# Antibody substitutions against a YbaB/EbfC family protein

The target was a YbaB/EbfC family nucleoid-associated protein from Bacteria candidate phyla.

Target (residues unprefixed below): MFEQLREVNKLRKQAAELKREMERITVEVVEGGVKIVMRGDQQVEKIEYDGEAREDLKRAFNKAVKESQKKVAQKLSGLVSGMKIPSI

Starting Fv (heavy chain H:, light chain L:, each numbered sequentially): VH: EVQLLESGGGLVQPGGSLRLSCAASGFDVYTINMAWVRQAPGKGLEWVSRIKADDGSTHYADSVKGRFTISRDNSKNTLYLQMNSLRAEDTAVYYCAGTSFNLLLLLLGLESDAFVHWGQGTLVTVSS VL: DIQMTQSPSSLSASVGDRVTITCRASQSIDDDLAWYQQKPGKAPKLLIYKASLLQTGVPSRFSGSGSGTEFSLTISGLQPDDFATYYCQQDYSNPLTFGQGTKVEIK

This is the structural model for those sequences.
Amino acid sequence: MFEQLREVNKLRKQAAELKREMERITVEVVEGGVKIVMRGDQQVEKIEYDGEAREDLKRAFNKAVKESQKKVAQKLSGLVSGMKIPSI
Amino acid sequence: EVQLLESGGGLVQPGGSLRLSCAASGFDVYTINMAWVRQAPGKGLEWVSRIKADDGSTHYADSVKGRFTISRDNSKNTLYLQMNSLRAEDTAVYYCAGTSFNLLLLLLGLESDAFVHWGQGTLVTVSS
Amino acid sequence: DIQMTQSPSSLSASVGDRVTITCRASQSIDDDLAWYQQKPGKAPKLLIYKASLLQTGVPSRFSGSGSGTEFSLTISGLQPDDFATYYCQQDYSNPLTFGQGTKVEIK
């Protein structure tokens, strides 16, 4: 039991560090007249079309990502009922 | 099975002190955010204080700041609330509470500070 | 501080009814909202987190929706076990704050 709790705490710390590293990664893609700047955690920081910032597209994309991830969490919860995800 | 058990409640005079304990089992108190939430008789829930798992930082409601101190002791797997300069309005059932950790939710960016784990509460009465 | 206002403060309903409770935040809290159920003499129980995610072990007749400042909890097909007081809570920023509660009573 003590060893199991140490392993979960170690995994928690490693996962939190990984998450922070993903948030620090930034990529920029230009396709045609569209420029997108995105973080490693898939959050969009900027969308430009022909040099014009498109905050409406940025907000819509980030909302879709969030809703997609919620659906994934709900579905995977059902799929892994026979497999235990490290949790407290 | 995660379990939280509060103790240390009782009757105390205004200006007095009490120390609440919350014994945890089924997890290490350092692995999730831990908190105290109170409920005055016949009233709603009020967050009092929390201590964060990742950096040990502490936060307090304005109504208790400077009077209450949250702490934890890893060797006893116990969360504490030291309550000083108690007032009549501090009369409440005090709950120990904890958040969750779930690796999938962490990786999906869906972590929450909602309280999944609750003790059954300990009553603190501050009365002359 | 972010104030959370629930409506109604109480309601009466029958087994089988669809019940909706609303919660309004004084400023945007994105989707950082939780719903709890509490029965007399018992600790609260988490039902919903992140506005719409169902906590493990909670019946699917409970659902949550909303983002920003307006949120709702819906119970579809009310059961005898559902007569309780319900609280919303924001976990967006300190201090964490709860709504004042909604008591759901048998009609």

Every structure and outcome here was computed, and no affinity was measured.

## Candidate 1: H:F101V + H:L104F + H:E111W

In CDR-H3, H:Phe101 lay against Val8, Arg12 and the target's Pro86–Ile88 tail, with a backbone hydrogen bond to Ile88. H:Leu104 touched Leu76, and H:Glu111 formed a salt bridge with Lys19.

All told, the variant was predicted to bind far more weakly than its parent, the starting design. No reliable complex emerged. Losing the aromatic ring, the salt bridge or both may have been responsible.

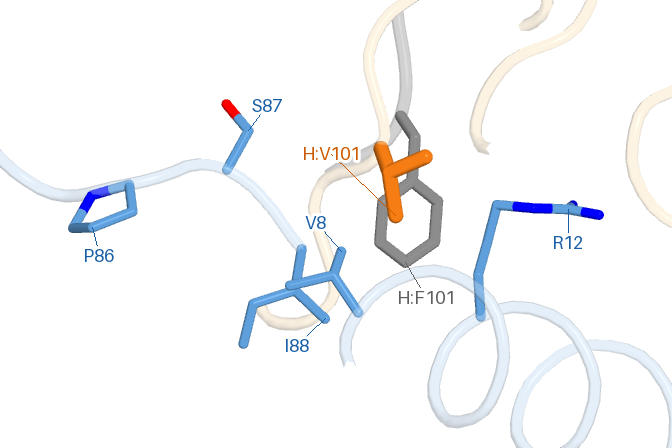
H:F101V, old side chain gray and new orange, with target Val8, Arg12 and Pro86–Ile88 in blue. Each close-up shows one of several predicted models, with close polar atoms joined by dashes; the description keeps to bonds found in a majority of the models.

## Candidate 2: H:D54K + H:E111F + L:L53Y

H:Asp54 in CDR-H2 grazed Arg12, H:Glu111 paired with Lys19, and L:Leu53 in CDR-L2 rested on Lys70 and Gln74.

After these substitutions, the binder was expected to bind far more loosely, and its placement was uncertain. Trading away acids and adding a lysine plausibly suited this basic surface poorly.

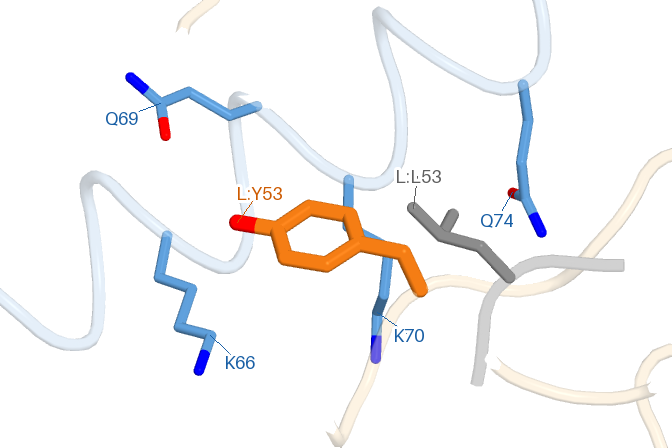
L:L53Y with target Lys66, Gln69, Lys70 and Gln74.

## Candidate 3: H:T31A + H:E111W

H:Thr31 in CDR-H1 touched Asn9 and made a backbone hydrogen bond to Arg12. H:Glu111 offset the charge of Lys19.

In the model, the pair rendered the binder less sticky toward the target. No dependable binding mode appeared. Tryptophan cannot form a salt bridge, although either substitution could have contributed.

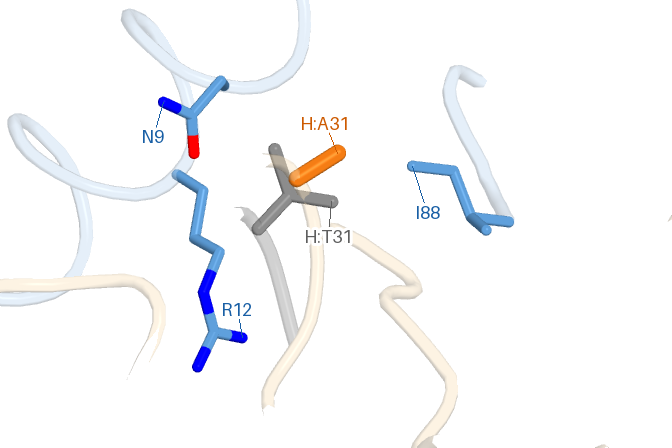
H:T31A with target Asn9, Arg12 and Ile88.

## Candidate 4: H:T31N + H:T99I + H:E111L

H:Thr31 met Asn9 and Arg12, H:Thr99 had no lasting target contact, and H:Glu111 engaged Lys19.

As predicted by the model, this set left the binder holding the target less tightly. The complex was again unresolved. Every candidate so far had removed H:Glu111, making that loss a suspect, though never an isolated one.

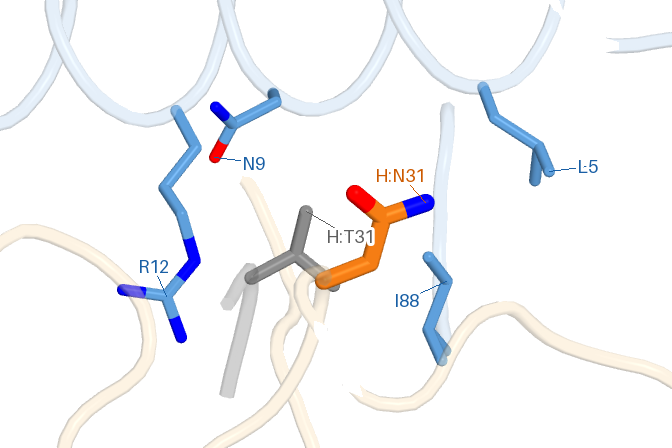
H:T31N with target Leu5, Asn9, Arg12 and Ile88.

## Candidate 5: H:A53W + H:D54Q

H:Ala53 and H:Asp54, neighbors in CDR-H2, only brushed Arg12.

All told, the variant was predicted to bind about as before, so the parent stayed. H:Trp53 spread over Arg12 and Lys13, while H:Gln54 found no steady partner. Elsewhere, H:Leu104 reached Ile85 and H:Phe101 left Pro86. The gains and losses may have canceled.

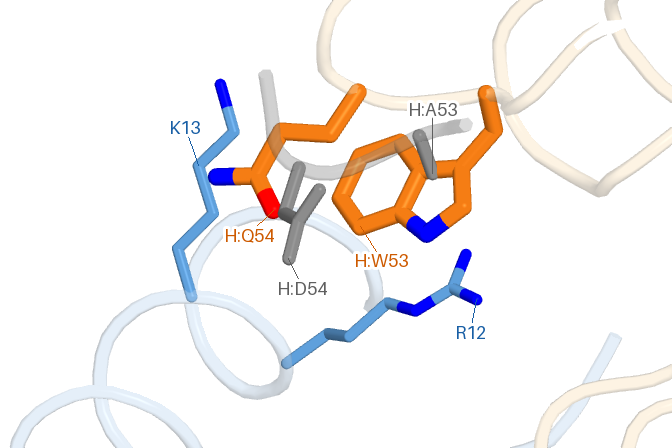
H:A53W + H:D54Q with target Arg12 and Lys13.

## Candidate 6: H:Y30N + H:L107Y + H:G109P

H:Tyr30 lightly touched Asn9, H:Leu107 had no consistent contact, and H:Gly109 skimmed Lys19.

After these changes, the binder was predicted to bind more loosely and was not carried forward. With no trustworthy complex, contacts offered no explanation. Proline restricts the backbone far more than glycine and may have distorted CDR-H3.

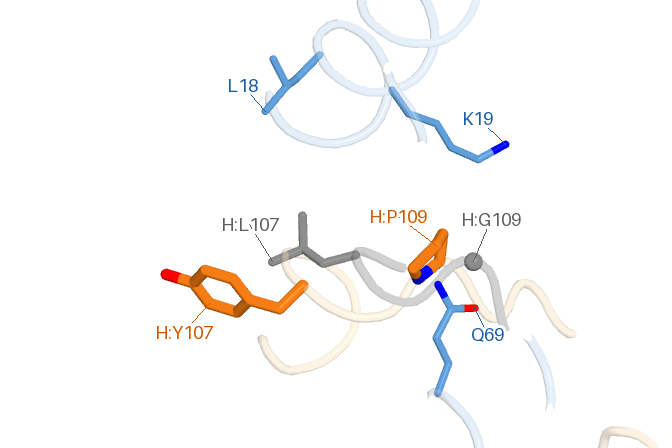
H:G109P + H:L107Y with target Leu18, Lys19 and Gln69.

## Candidate 7: H:T31A + H:L104F

H:Thr31 contacted Asn9 and Arg12 on one target helix, and H:Leu104 met Leu76 on another.

In the model, this pair made the binder stickier, and it became the parent. H:Ala31 preserved the Asn9 contact and the bond to Arg12, which needed only backbone. H:Phe104 settled against Ala73 and Val80, plausibly covering more hydrophobic surface. Both substitutions had appeared in candidates predicted to be weaker, pointing suspicion at their earlier companions.

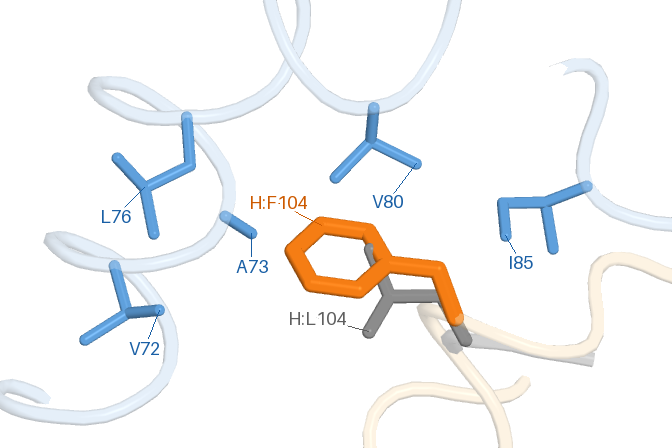
H:L104F with target Val72, Ala73, Leu76, Val80 and Ile85.

## Candidate 8: H:L105H + H:L106F

In the new parent, H:Leu105 grazed Ala73 and H:Leu106 rested on Ala15.

The pair was predicted to leave the binder attached less tightly, so it was dropped. H:Phe106 extended across Ala15, Ala16 and Lys19, but H:His105 remained marginal and H:Phe101 lost Pro86 and Ser87. A more polar residue in this hydrophobic loop may have outweighed the broader contact.

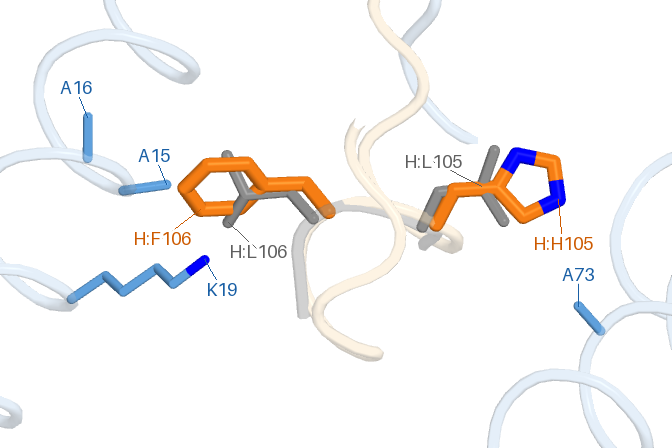
H:L106F + H:L105H with target Ala15, Ala16, Lys19 and Ala73.

## Candidate 9: H:E111D + L:S52P + L:L53A

H:Glu111 now only brushed Lys19. L:Ser52 hydrogen-bonded to Lys70 and, through backbone, to Gln74, while L:Leu53 lay against both.

All told, the variant was expected to bind far more weakly and was discarded. It had no credible placement. Proline lacks serine's hydroxyl and amide hydrogen, and alanine covers little surface, so CDR-L2 may have lost its hold. Retaining an acid at H:111 did not suffice.

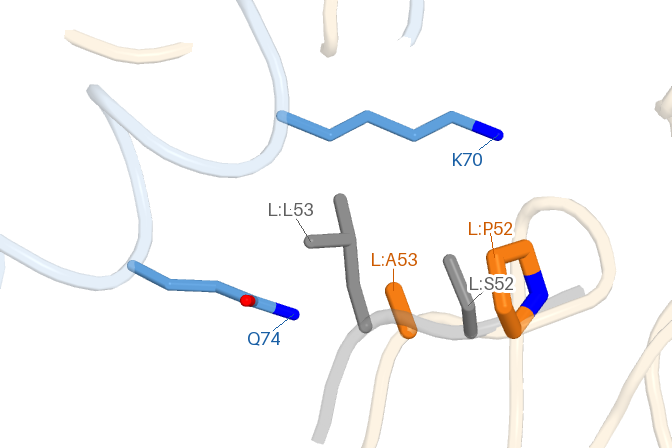
L:S52P + L:L53A with target Lys70 and Gln74.

## Candidate 10: H:S100L + H:N102L + H:L110I

H:Ser100 skimmed Ile88, H:Asn102 touched Ser87, and H:Leu110 met Gln69 and Lys70.

After these substitutions, the binder was expected to bind more loosely, and the parent stood. H:Leu100 found no partner, H:Leu102 kept Ser87, and H:Ile110 kept only Lys70. H:Phe104 gained Leu76 and Ser77, but H:Phe101 left Pro86 and Ser87, H:Leu103 lost its backbone bond to Pro86, and L:Asp31 neared the like-charged Glu67. Disturbed pairing with the tail was a plausible cause.

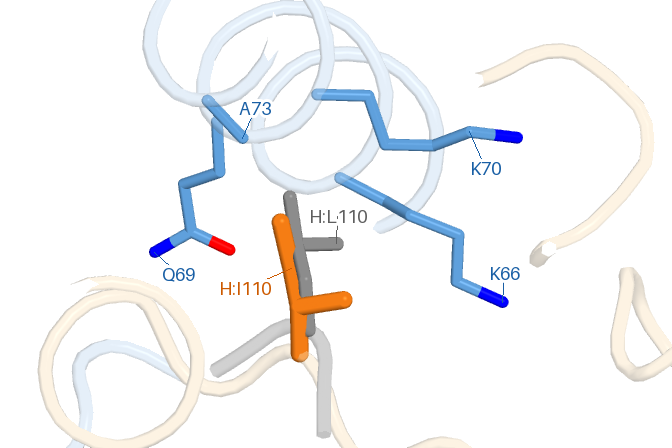
H:L110I with target Lys66, Gln69, Lys70 and Ala73.

## Candidate 11: H:L106F + H:G109N + H:L110I

H:Leu106 touched Ala15, H:Gly109 had no steady partner, and H:Leu110 lay against Gln69 and Lys70.

In the model, the trio rendered the binder stickier, and it became the parent. H:Phe106 covered Ala15, Ala16 and Lys19, H:Asn109 hydrogen-bonded to Lys19, and H:Ile110 retained Lys70. H:Phe101 again lost Pro86 and Ser87, and L:Ser52 lost its Gln74 bond, apparently tolerable costs. Ring and amide may have cooperated around Lys19, but neither was tested alone.

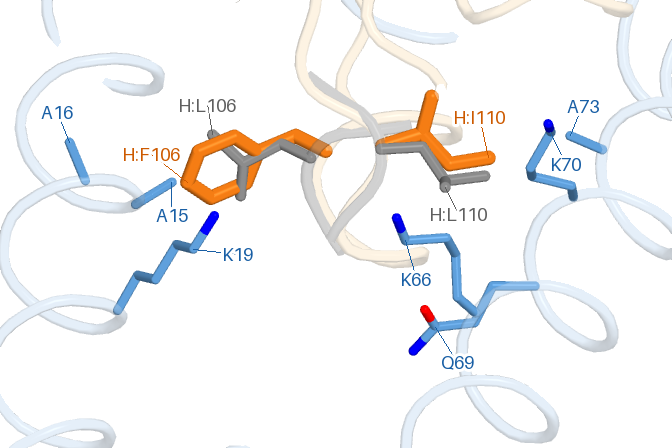
H:L106F + H:L110I with target Ala15, Ala16, Lys19, Gln69 and Lys70.

## Candidate 12: H:I32V + L:D30L

H:Ile32 in CDR-H1 pressed against Ile88, and L:Asp30 in CDR-L1 grazed Lys66.

The pair was expected to leave the binder gripping less tightly, so it was set aside. H:Val32 and L:Leu30 kept the same partners, leaving the result unexplained by contacts. A smaller hydrophobe beside Ile88, or less negative charge near Lys66, could have mattered.

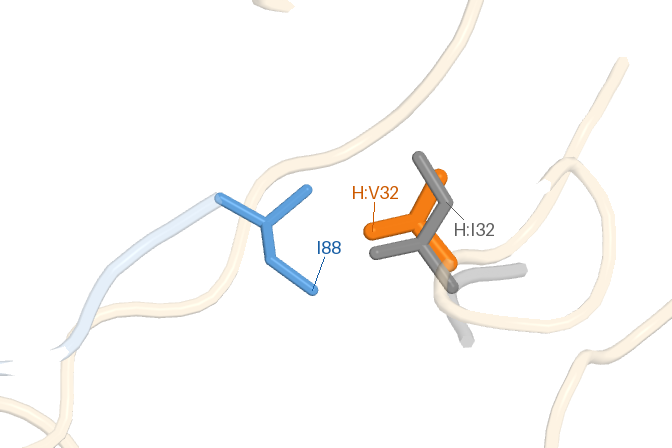
H:I32V with target Ile88.

## Candidate 13: H:Y30S + H:A53T + H:L107F

H:Tyr30 brushed Asn9 and Arg12, H:Ala53 skimmed Arg12, and H:Leu107 lacked a regular contact.

All told, the variant was predicted to bind more strongly and became the parent. H:Thr53 hydrogen-bonded to Arg12, while H:Ser30 stayed marginal and H:Phe107 unengaged. L:Leu53 gained contact with Ala73 and Gln74, and H:Asn102 left Ser87. A small hydroxyl partner for arginine was the most direct explanation, although the substitutions were not separated.

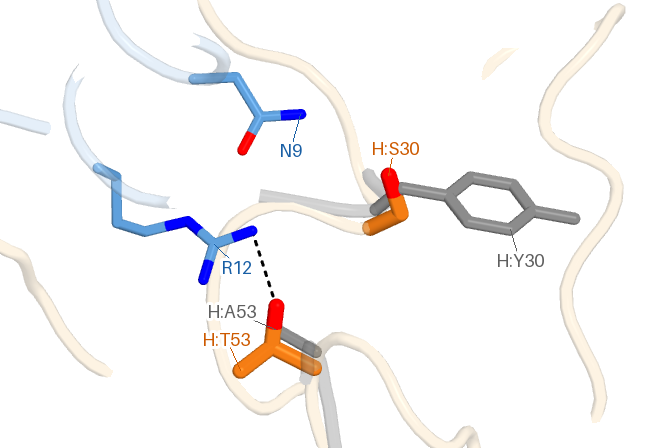
H:Y30S + H:A53T with target Asn9 and Arg12.

## Candidate 14: H:A31P + H:F104W + H:L108I

H:Ala31 held Asn9 and Arg12, H:Phe104 met Ala73 and Val80, and H:Leu108 lay along Gln69, Val72 and Ala73.

After these changes, the binder was predicted to bind far more loosely and was rejected. It shifted on the target: H:Pro31 merely grazed Leu5, H:Trp104 lost steady contact, and H:Ile108 kept only Val72 and Ala73. Despite new contacts elsewhere, H:Phe27 and H:Ile32 released Ile88, and H:Asp28 lost its Asn9 bond. Proline may have bent CDR-H1, or tryptophan may have been too bulky.

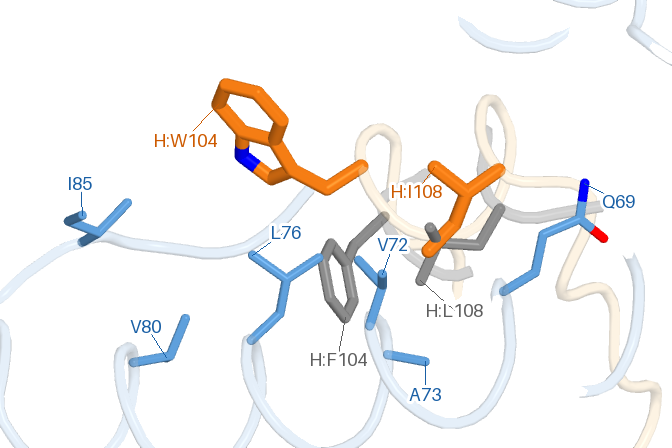
H:L108I + H:F104W with target Gln69, Val72, Ala73, Leu76 and Val80.

## Candidate 15: H:A31H + H:F101M + H:L108W

H:Ala31 contacted Asn9 and Arg12. H:Phe101 rested on Arg12 and Ile88, bonding to the latter's backbone, and H:Leu108 touched Gln69, Val72 and Ala73.

In the model, this set made the binder far less sticky, and the parent remained. The binder moved, placing H:His31 on Arg6 and Asn9, H:Met101 on Val8 and Asn9, and H:Trp108 on Lys19 and Met22. H:Asp28 exchanged its Asn9 bond for a salt bridge with Arg6, and the hold on Ile88 was lost. The new contacts apparently could not replace that anchor.

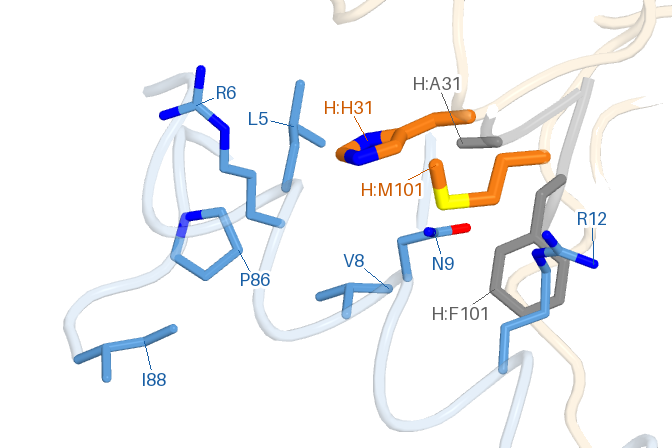
H:F101M + H:A31H with target Arg6, Val8, Asn9, Arg12 and Ile88.

## The resulting design

Candidate 13 was the best overall, predicted to bind far more strongly than the starting Fv, with a confidently modeled interface. It carried H:Y30S + H:T31A + H:A53T + H:L104F + H:L106F + H:L107F + H:G109N + H:L110I.

Final sequence: VH: EVQLLESGGGLVQPGGSLRLSCAASGFDVSAINMAWVRQAPGKGLEWVSRIKTDDGSTHYADSVKGRFTISRDNSKNTLYLQMNSLRAEDTAVYYCAGTSFNLFLFFLNIESDAFVHWGQGTLVTVSS VL: DIQMTQSPSSLSASVGDRVTITCRASQSIDDDLAWYQQKPGKAPKLLIYKASLLQTGVPSRFSGSGSGTEFSLTISGLQPDDFATYYCQQDYSNPLTFGQGTKVEIK

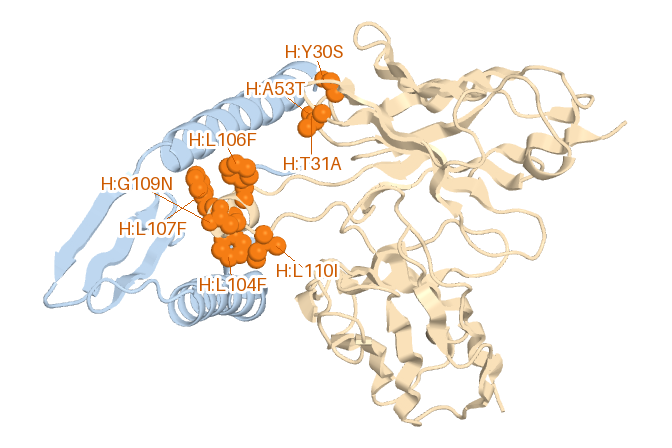
The whole final complex, target pale blue and binder pale orange, with side chains that differ from the start as orange spheres.

## What the target wants from a binder

The predictions favored enclosing Ile88 with the hydrophobic H:Phe27, H:Ile32 and H:Phe101, while H:Phe101 and H:Leu103 paired with the tail's backbone. Along the helices, they favored phenylalanine at H:104 against Ala73 and Val80, phenylalanine at H:106 over Ala15 and Ala16, and leucine at H:108 and L:53 around Ala73.

In the models, the basic residues were best served by acids and hydrogen-bond acceptors: H:Thr53 and H:Asp54 for Arg12, H:Asn109 and H:Glu111 for Lys19, and L:Asp30, L:Asp31 and L:Ser52 for Lys66 and Lys70. Beside Asn9, the preferred design had H:Asp28 and a small H:Ala31.

The predictions disfavored candidates that removed H:Glu111 or L:Asp30, replaced H:Phe101, added proline to contacting loops, or put tryptophan at H:104 or H:108. Because substitutions always came in groups, these preferences remained inferences about individual positions.